The target is PTS sugar transporter subunit IIA from Sporolactobacillus.

Target sequence: MTIQIGFQSSDIYSLSAANQQELFNLLGEELVKRGDVVETFSEAVYNREKQYPTALDMQPVFAGGPNIAIPHTEPRYCKSRKVVVVRLSQPIDFYNMINPKQNLPVQYLFAILNNDPSTQTNILASLMDLFKSDHFLEKLGKAANSNDVYDVLKQYANVVCA

Starting nanobody binder, numbered sequentially along the chain: EVQLVESGGGLVQPGGSLRLSCAASGRTISGWPVGWFRQAPGQEREFVALILWNDGFTDYSDSAKGRFTISRDNAKNTVYLQMNSLKPEDTGVYFCAARDILREEGLYWGQGTQVTVSS

This is the structural model for those sequences.
């Protein structure tokens, strides 16, 4: 069954960063260039992540697979409605969203850009269904680049006309 | 706006069982991440269990694995912690916490329910 989340290959990034701040600066710079966010987005999402962590421990779902964060910020920082996927060359430490003392090595970000908050609950539910899909985390863990990530997403996500 | 009320605590013998409830009022918490935490006297609050969304994801502390089960009943706006094979070291005040991840706020906390495991 195909998950009803549309992904475009142009919204999948491979980034290398030493820490969260550098990661969000690099990502924000790219998203500003594309017109997806305002210039203050990177500071806003970084500060929100520090206050309200978004990492998910995926080990109970698939041991040895990648952990995921779902960073997001207020609608006023976003110019579009989409999920941006980031593959990190090395894991970066994030904190668990419900257990704030737990530090998690995160390999992937599914960053939510949403200038209309009324629909964000549906996006979260669809992402959770995706993350627990059979073999999804295993295949995602084997991806070597953004093209591989897109190929994995196409197997589980809805058909999207790029 | 959201109120969380824990119940089901009490005195139980080692090896016994208790079922804790975290009832929410004011707003539905269906789809919210929810955690259980406990605090023994003179100790910091420690994580026990979490449930994400509608039973899709659960996780447990090492001391809870295999003995405790977290679950939710969305129709009753309630999250449960089934605690089996209780030990004296499980004694403490148990708190539930829930987070609306669409808001800018941290965790909402209940007032706690006392669990005492003693012969």
């Amino acid at each position: 069954m195909t998950i009803q989340i549309g992904f475009q290959s142009s919204d999948i990034y491979s980034l290398s960063a030493a820490n969260q701040q550098e990661l969000f600066n690099l990502l924000g710079e790219e998203l500003v260039k594309r017109g997806d966010v305002v210039e203050t987005f990177s500071e806003a999402v970084y500060n929100r992540e520090k206050q309200y962590p978004t990492a998910l421990d995926m080990q109970p779902v698939f041991a040895g697979g990648p952990n995921i964060a779902i960073p997001h910020t207020e609608p006023r920082y976003c110019k579009s409605r989409k999920v941006v996927v980031v593959r990190l060359s090395q894991p970066i430490d994030f904190y668990n969203m419900i257990n704030p003392k737990q530090n998690l090595p995160v390999q992937y970000l599914f960053a939510i850009l949403n200038n209309d908050p009324s629909t964000q609950t549906n996006i979260l539910a669809s992402l959770m269904d995706l993350f627990k899909s059979d073999h999804f985390l295993e295949k995602l863990g084997k991806a070597a680049n953004s093209n591989d990530v897109y190929d994995v997403l196409k197997q589980y996500a809805n058909v999207v006309c790029a | 706006e959201v109120q969380l009320v824990e119940s089901g605590g009490g005195l139980v013998q080692p090896g016994g069982s208790l079922r804790l409830s975290c009832a929410a009022s004011g707003r539905t918490i269906s789809g919210w991440p929810v955690g259980w935490f406990r605090q023994a006297p003179g100790q910091e609050r420690e994580f026990v269990a979490l449930i994400l969304w509608n039973d899709g994801f659960t996780d447990y502390s090492d001391s809870a694995k295999g003995r405790f089960t977290i679950s939710r009943d969305n129709a009753k706006n309630t999250v449960y912690l089934q605690m089996n094979s209780l030990k004296p070291e499980d004694t403490g005040v148990y708190f539930c916490a829930a987070r609306d991840i669409l808001r800018e706020e941290g965790l909402y906390w209940g007032q706690g329910t006392q669990v005492t495991v003693s012969s």

All structures and binding effects described here are computed predictions, and none has been measured.

Bearing the CDR2 mutations L50I and L52E, the first candidate is predicted to bind far less strongly than the starting design. Originally, binder L50 rests against target I98 and binder L52 against target M97. The candidate has no reliable modelled pose, so its contacts cannot be assessed. Placing a charged glutamate against methionine is a plausible cause, but the two mutations are not tested separately. The starting design remains the reference, the best design so far against which each candidate is compared.

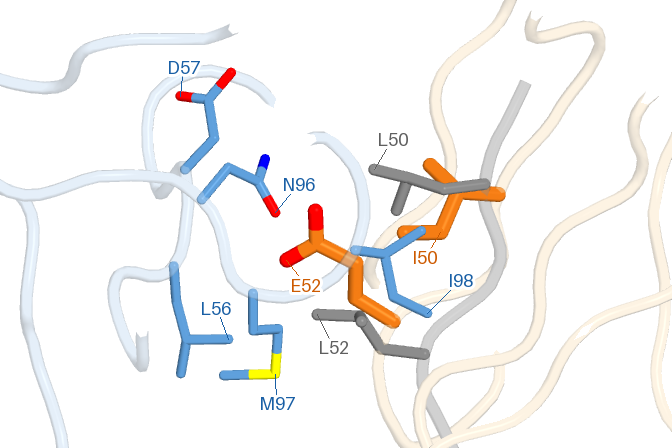
L50I and L52E near target L56, M97 and I98, with old side chains in gray, new ones in orange and target residues in blue. In every panel, a dashed line is a polar contact in that particular model; only those that persist from model to model count as bonds in the text.

L102W, in CDR3, improves predicted binding. The binder's leucine lies against target Q120, T121 and L124. Tryptophan keeps Q120 and L124, gives up T121 and reaches target H72 and I112, while its backbone forms a hydrogen bond to target R48. The broad indole ring probably covers surface that leucine leaves open in this setting. This candidate becomes the reference.

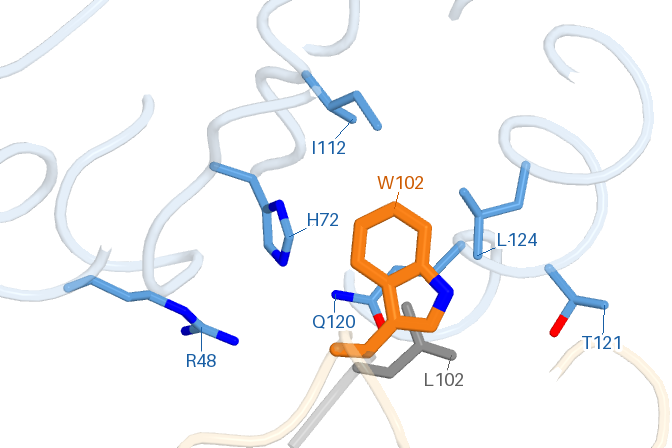
L102W with target R48, H72, I112, Q120, T121 and L124.

After N54D, in CDR2, the binder is predicted to bind more loosely. The asparagine only grazes target K132, whereas the aspartate forms a salt bridge with it. That apparently favorable contact does not explain the result, although an exposed ion pair may return too little to offset the water its charges must shed. N54 is retained.

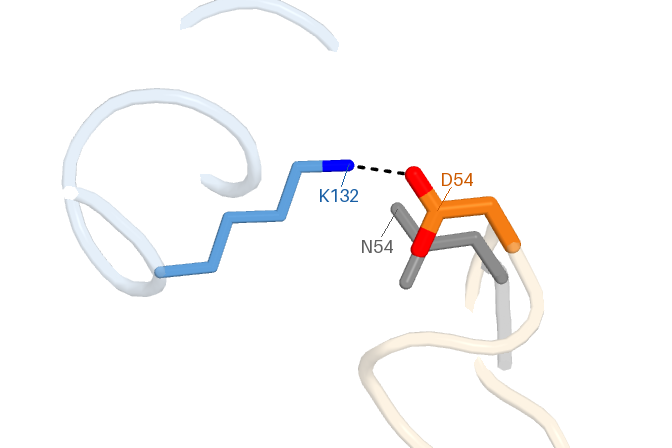
N54D beside target K132.

The D59L variant, also altered in CDR2, looks like a worse binder than the reference in the prediction. Binder D59 lies against target P60 and close to the like charge of target D57. Leucine removes that charge pairing and contacts both residues. Elsewhere, binder F37 gains contact with target N99, but binder L52 loses target M97. That loss, or the poor match between leucine and a carboxylate, may outweigh any relief of repulsion. The mutation is not kept.

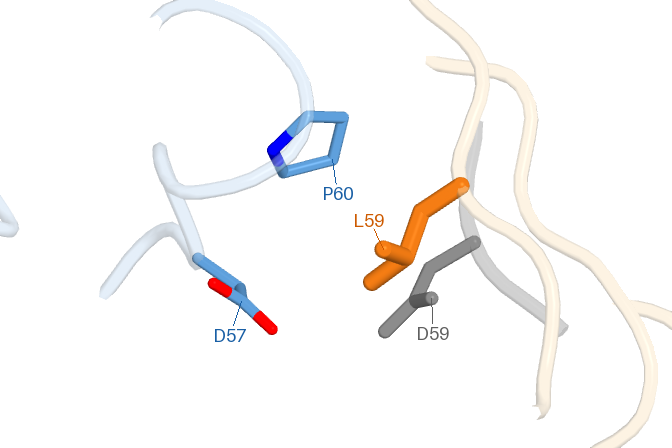
D59L with target D57 and P60.

The binder with I101F and E104N, both in CDR3, is predicted to outbind the reference. Binder I101 contacts target M97 and L124, and its backbone hydrogen bonds to target R48 and H72. Phenylalanine preserves these interactions and extends the packing to target T54, I70 and H72. Binder E104 sits against target Y52 and the similarly charged E74. Asparagine keeps those contacts and the backbone bond to Y52, and adds hydrogen bonds to target R48 and E74.

Fuller packing and the exchange of a repulsive charge for a neutral amide could each contribute, and neither mutation can be credited alone. The gain comes even though binder W53 loses target L56 and binder R99 now lies near the positive charge of target R48. Both mutations enter the reference.

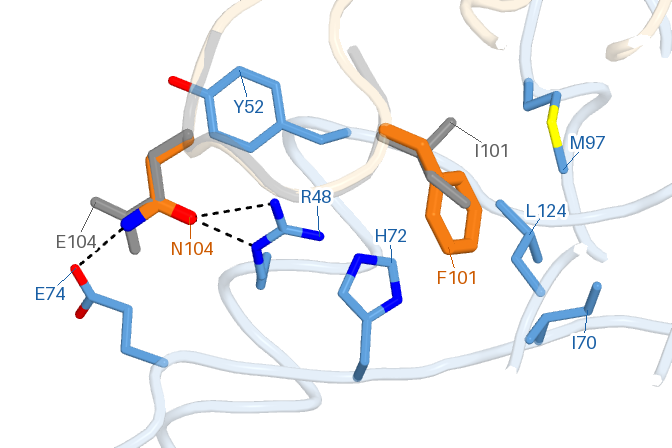
I101F and E104N with target R48, Y52, I70, H72, E74, M97 and L124.

L52F, in CDR2, is expected to improve binding. In the reference, binder L52 contacts target L56 and M97. Phenylalanine holds both and also reaches target L124 and M128, spanning nonpolar residues from loops and a helix. Neighboring contacts shift: binder F57 trades target M58 for L56, binder F101 loses target M97, and binder L107 loses target P100. The ring appears to fill this hydrophobic patch more completely, a reading that also fits the poor prediction for the candidate containing L52E. L52F is carried forward.

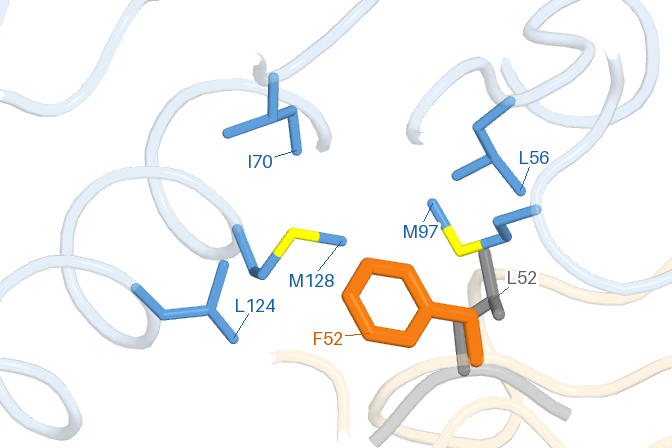
L52F among target L56, I70, M97, L124 and M128.

With W102S in CDR3, the binder is predicted to bind less strongly. Serine keeps the backbone hydrogen bond to target R48 and the contact with Q120, but no longer reaches target H72, I112 or L124. Binder F101 regains target M97 while losing its own backbone bond to target R48. A small polar side chain probably leaves too much of this site uncovered, and W102 stays.

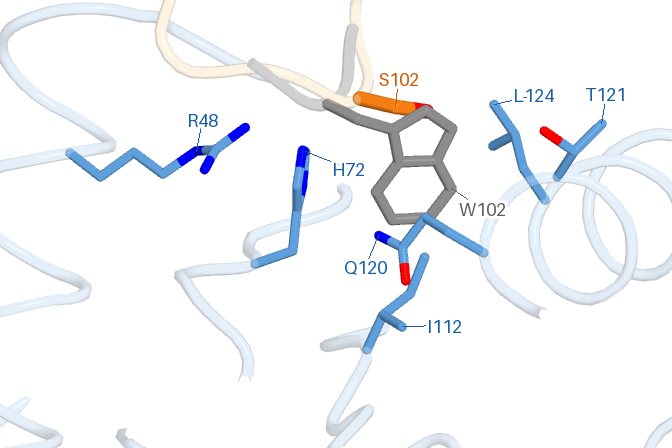
W102S with target R48, H72, I112, Q120, T121 and L124.

W102L, which restores the starting residue, has little effect on predicted binding. Leucine again lies against target Q120, T121 and L124, without tryptophan's reach to H72 and I112. The backbone bonds from binder residues 101, 102 and 103 to target R48 disappear. In exchange, binder N104 hydrogen bonds to target H72, binder F101 regains target M97, and binder R99 is no longer close to target R48.

These adjustments may compensate for the smaller side chain, so tryptophan's earlier advantage seems to depend on its neighbors, which have since changed. Taken with the serine result, this suggests that the position needs a substantial hydrophobic group, though not necessarily an aromatic one. The reference keeps W102.

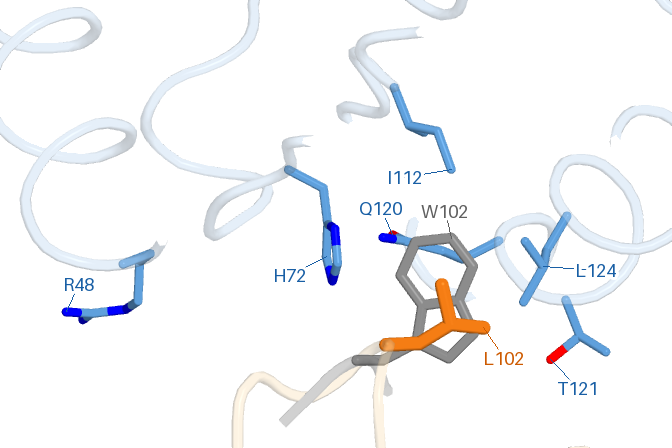
W102L with target R48, H72, I112, Q120, T121 and L124.

After E105S, in CDR3, the binder is expected to bind about as before. Both glutamate and serine make only marginal contact with target Y52, which suggests that neither length nor charge matters much at this edge of the interface. The reference is unchanged.

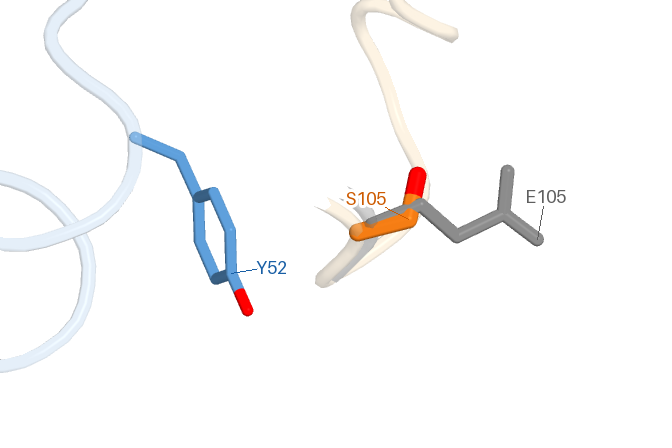
E105S near target Y52.

The G56P variant, altered in CDR2, is modelled as neither a better nor a worse binder than the reference. The binder's glycine scarcely meets target V61. Proline sits against target V61 and K132, and binder F57 recovers target M58. The loop seems to accommodate the rigid ring, but the added contacts bring no clear predicted benefit, and G56 is retained.

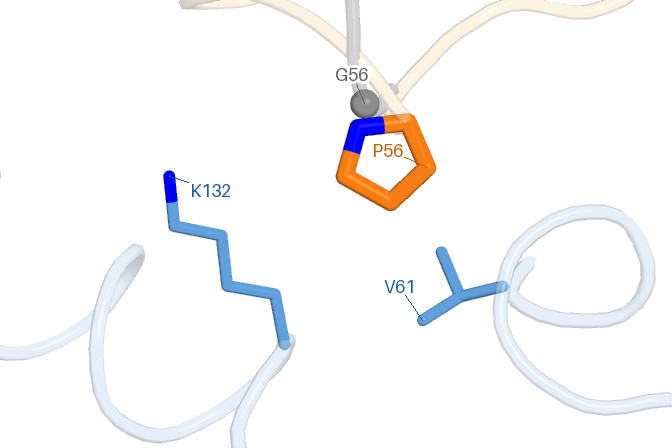
G56P with target V61 and K132.

The binder with P33Y, in CDR1, is predicted to underperform the reference by a wide margin. Binder P33 sits against target M97 and I98, whereas tyrosine keeps only M97. Binder F101 gains target I112, but binder F37 loses target P100, binder F57 loses target F131, and binder R99 loses its hydrogen bond to the backbone of target P53. Such dispersed changes suggest that the bulky ring disturbs how the binder seats, and the loss of proline's backbone constraint may add to this. The mutation is discarded.

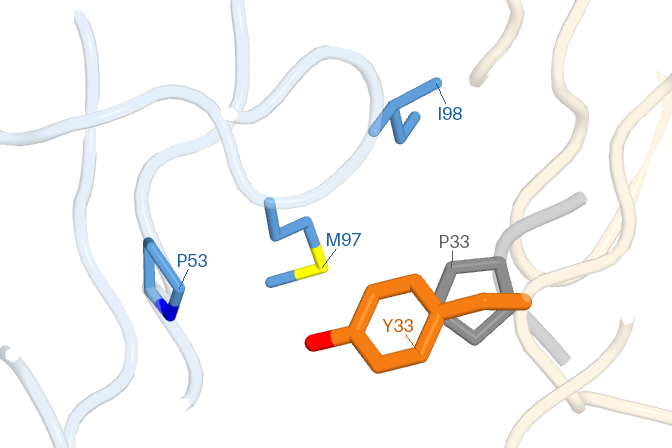
P33Y with target P53, M97 and I98.

L50M in CDR2, combined with R99F in CDR3, is expected to weaken binding. Methionine contacts target I98, as leucine does. Binder R99 lies against target Y52 and hydrogen bonds to the backbone of target Y52, P53 and M97. Phenylalanine cannot supply those bonds and instead rests on target M97 and I98.

The charge pairing with target R48 disappears, binder G106 gains a backbone bond to target Y52, and binder F101 regains target M97. However, binder P33, F37 and F57 lose target I98, P100 and L56, respectively. Loss of arginine's hydrogen bonds is the likelier cause, although a role for L50M cannot be excluded. Neither mutation is kept.

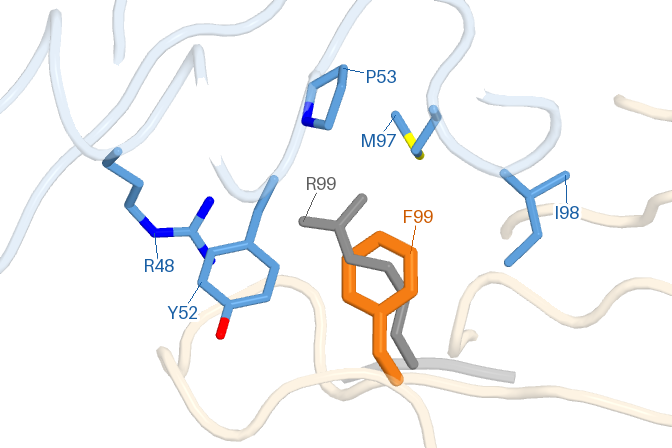
R99F with target R48, Y52, P53, M97 and I98.

Bearing L50Y in CDR2 and A97L in CDR3, the binder shows weaker predicted binding. Tyrosine keeps leucine's contact with target I98 and adds target N96, while binder residue 97 only brushes I98 in either form. Binder F37 and F101 gain target I98 and M97, respectively, but binder F57 loses target L56, F101 loses target T54, and L107 loses target I98. Extra bulk around target I98 may displace neighboring side chains, though the effect cannot be assigned to one mutation. The reference stands.

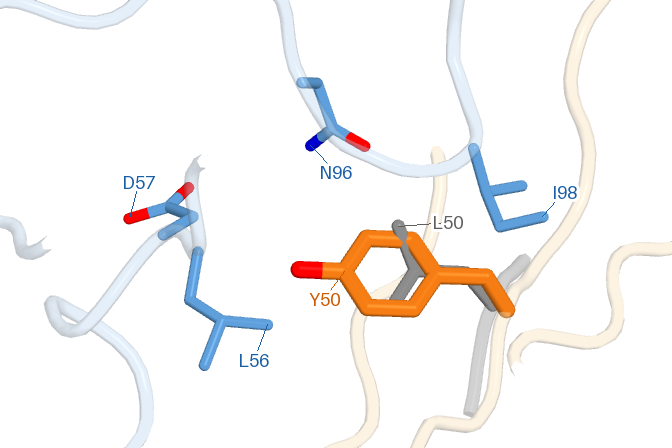
L50Y with target L56, D57, N96 and I98.

R99H, in CDR3, impairs predicted binding. Histidine retains the hydrogen bond to the backbone of target M97, but loses arginine's bonds to the backbone of target Y52 and P53 and its packing on Y52. Binder F57, F101 and L107 also lose target L56, T54 and I98, respectively. As with phenylalanine, the charge pairing with target R48 is removed without a net benefit. Arginine's length and multiple donor groups appear to be worth that electrostatic cost, and R99 is retained.

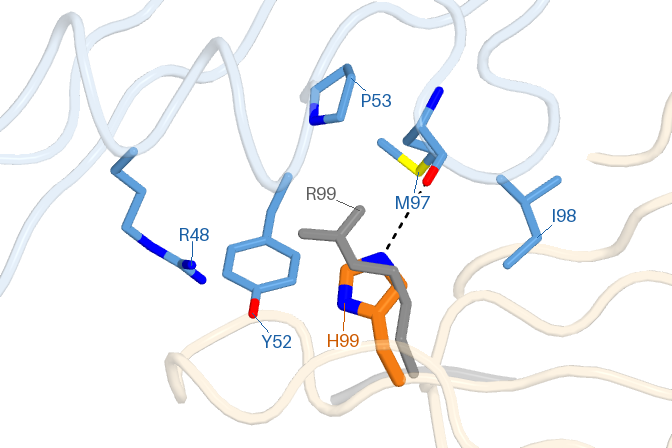
R99H with target R48, Y52, P53, M97 and I98.

After R103A, in CDR3, predicted binding is essentially unchanged. Binder residue 103 hydrogen bonds to target R48 through its backbone, which alanine does as well as arginine. The side chain therefore appears dispensable for binding, and the reference stays as it is.

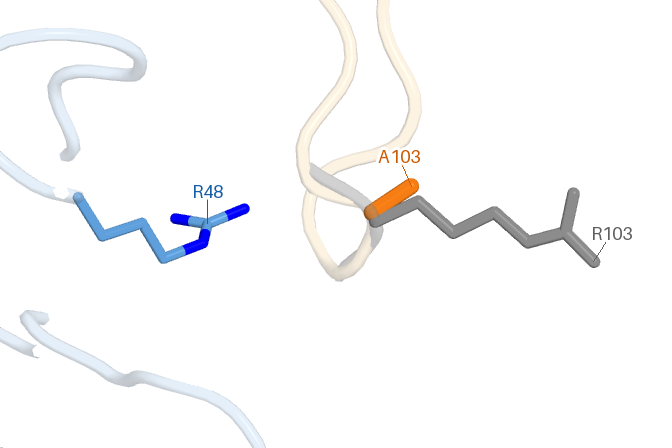
R103A beside target R48.

The best design overall carries L52F, I101F, L102W and E104N. It is predicted to bind far better than the starting design, and its interface is modelled with confidence.

Final sequence: EVQLVESGGGLVQPGGSLRLSCAASGRTISGWPVGWFRQAPGQEREFVALIFWNDGFTDYSDSAKGRFTISRDNAKNTVYLQMNSLKPEDTGVYFCAARDFWRNEGLYWGQGTQVTVSS

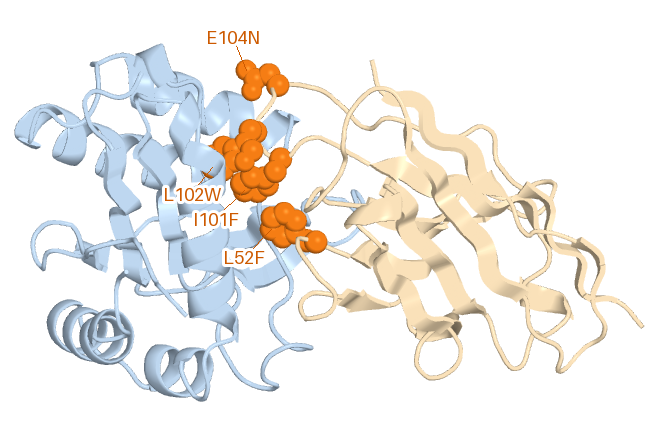
The final complex, with the target in pale blue, the binder in pale orange and the side chains that differ from the start as orange spheres.

Against this target, the predictions favor large hydrophobic side chains converging on target L124 and its surroundings. Binder F52 bridges target L56, M97, L124 and M128, and binder F101, introduced together with N104, covers target T54, I70, H72 and L124. Binder position 102 accepts tryptophan or leucine in the final setting, but fares worse with serine. Binder W53 and F57, which are not varied, extend this aromatic surface over target M128 and its neighbors.

The favored polar contacts come from arginine at binder position 99, which ties together the backbone of target Y52, P53 and M97, and from a neutral amide at position 104 near target R48 and E74. The CDR3 backbone also bonds to target R48 and H72. Around target M97 and I98, the predictions favor keeping binder P33, L50 and A97, with the clearest evidence for the proline. In the framework, binder F37 and F47 contact target P100 and N99, and binder E44 pairs with target K101, though none of these is varied.

Binder positions 56, 103 and 105 tolerate the substitutions tried. The predictions argue against added bulk at binder position 33, replacement of binder R99 and, less certainly, charge at binder position 52. They also caution against judging a contact in isolation, since both adding a salt bridge through N54D and removing a like-charge pairing through D59L lower predicted binding.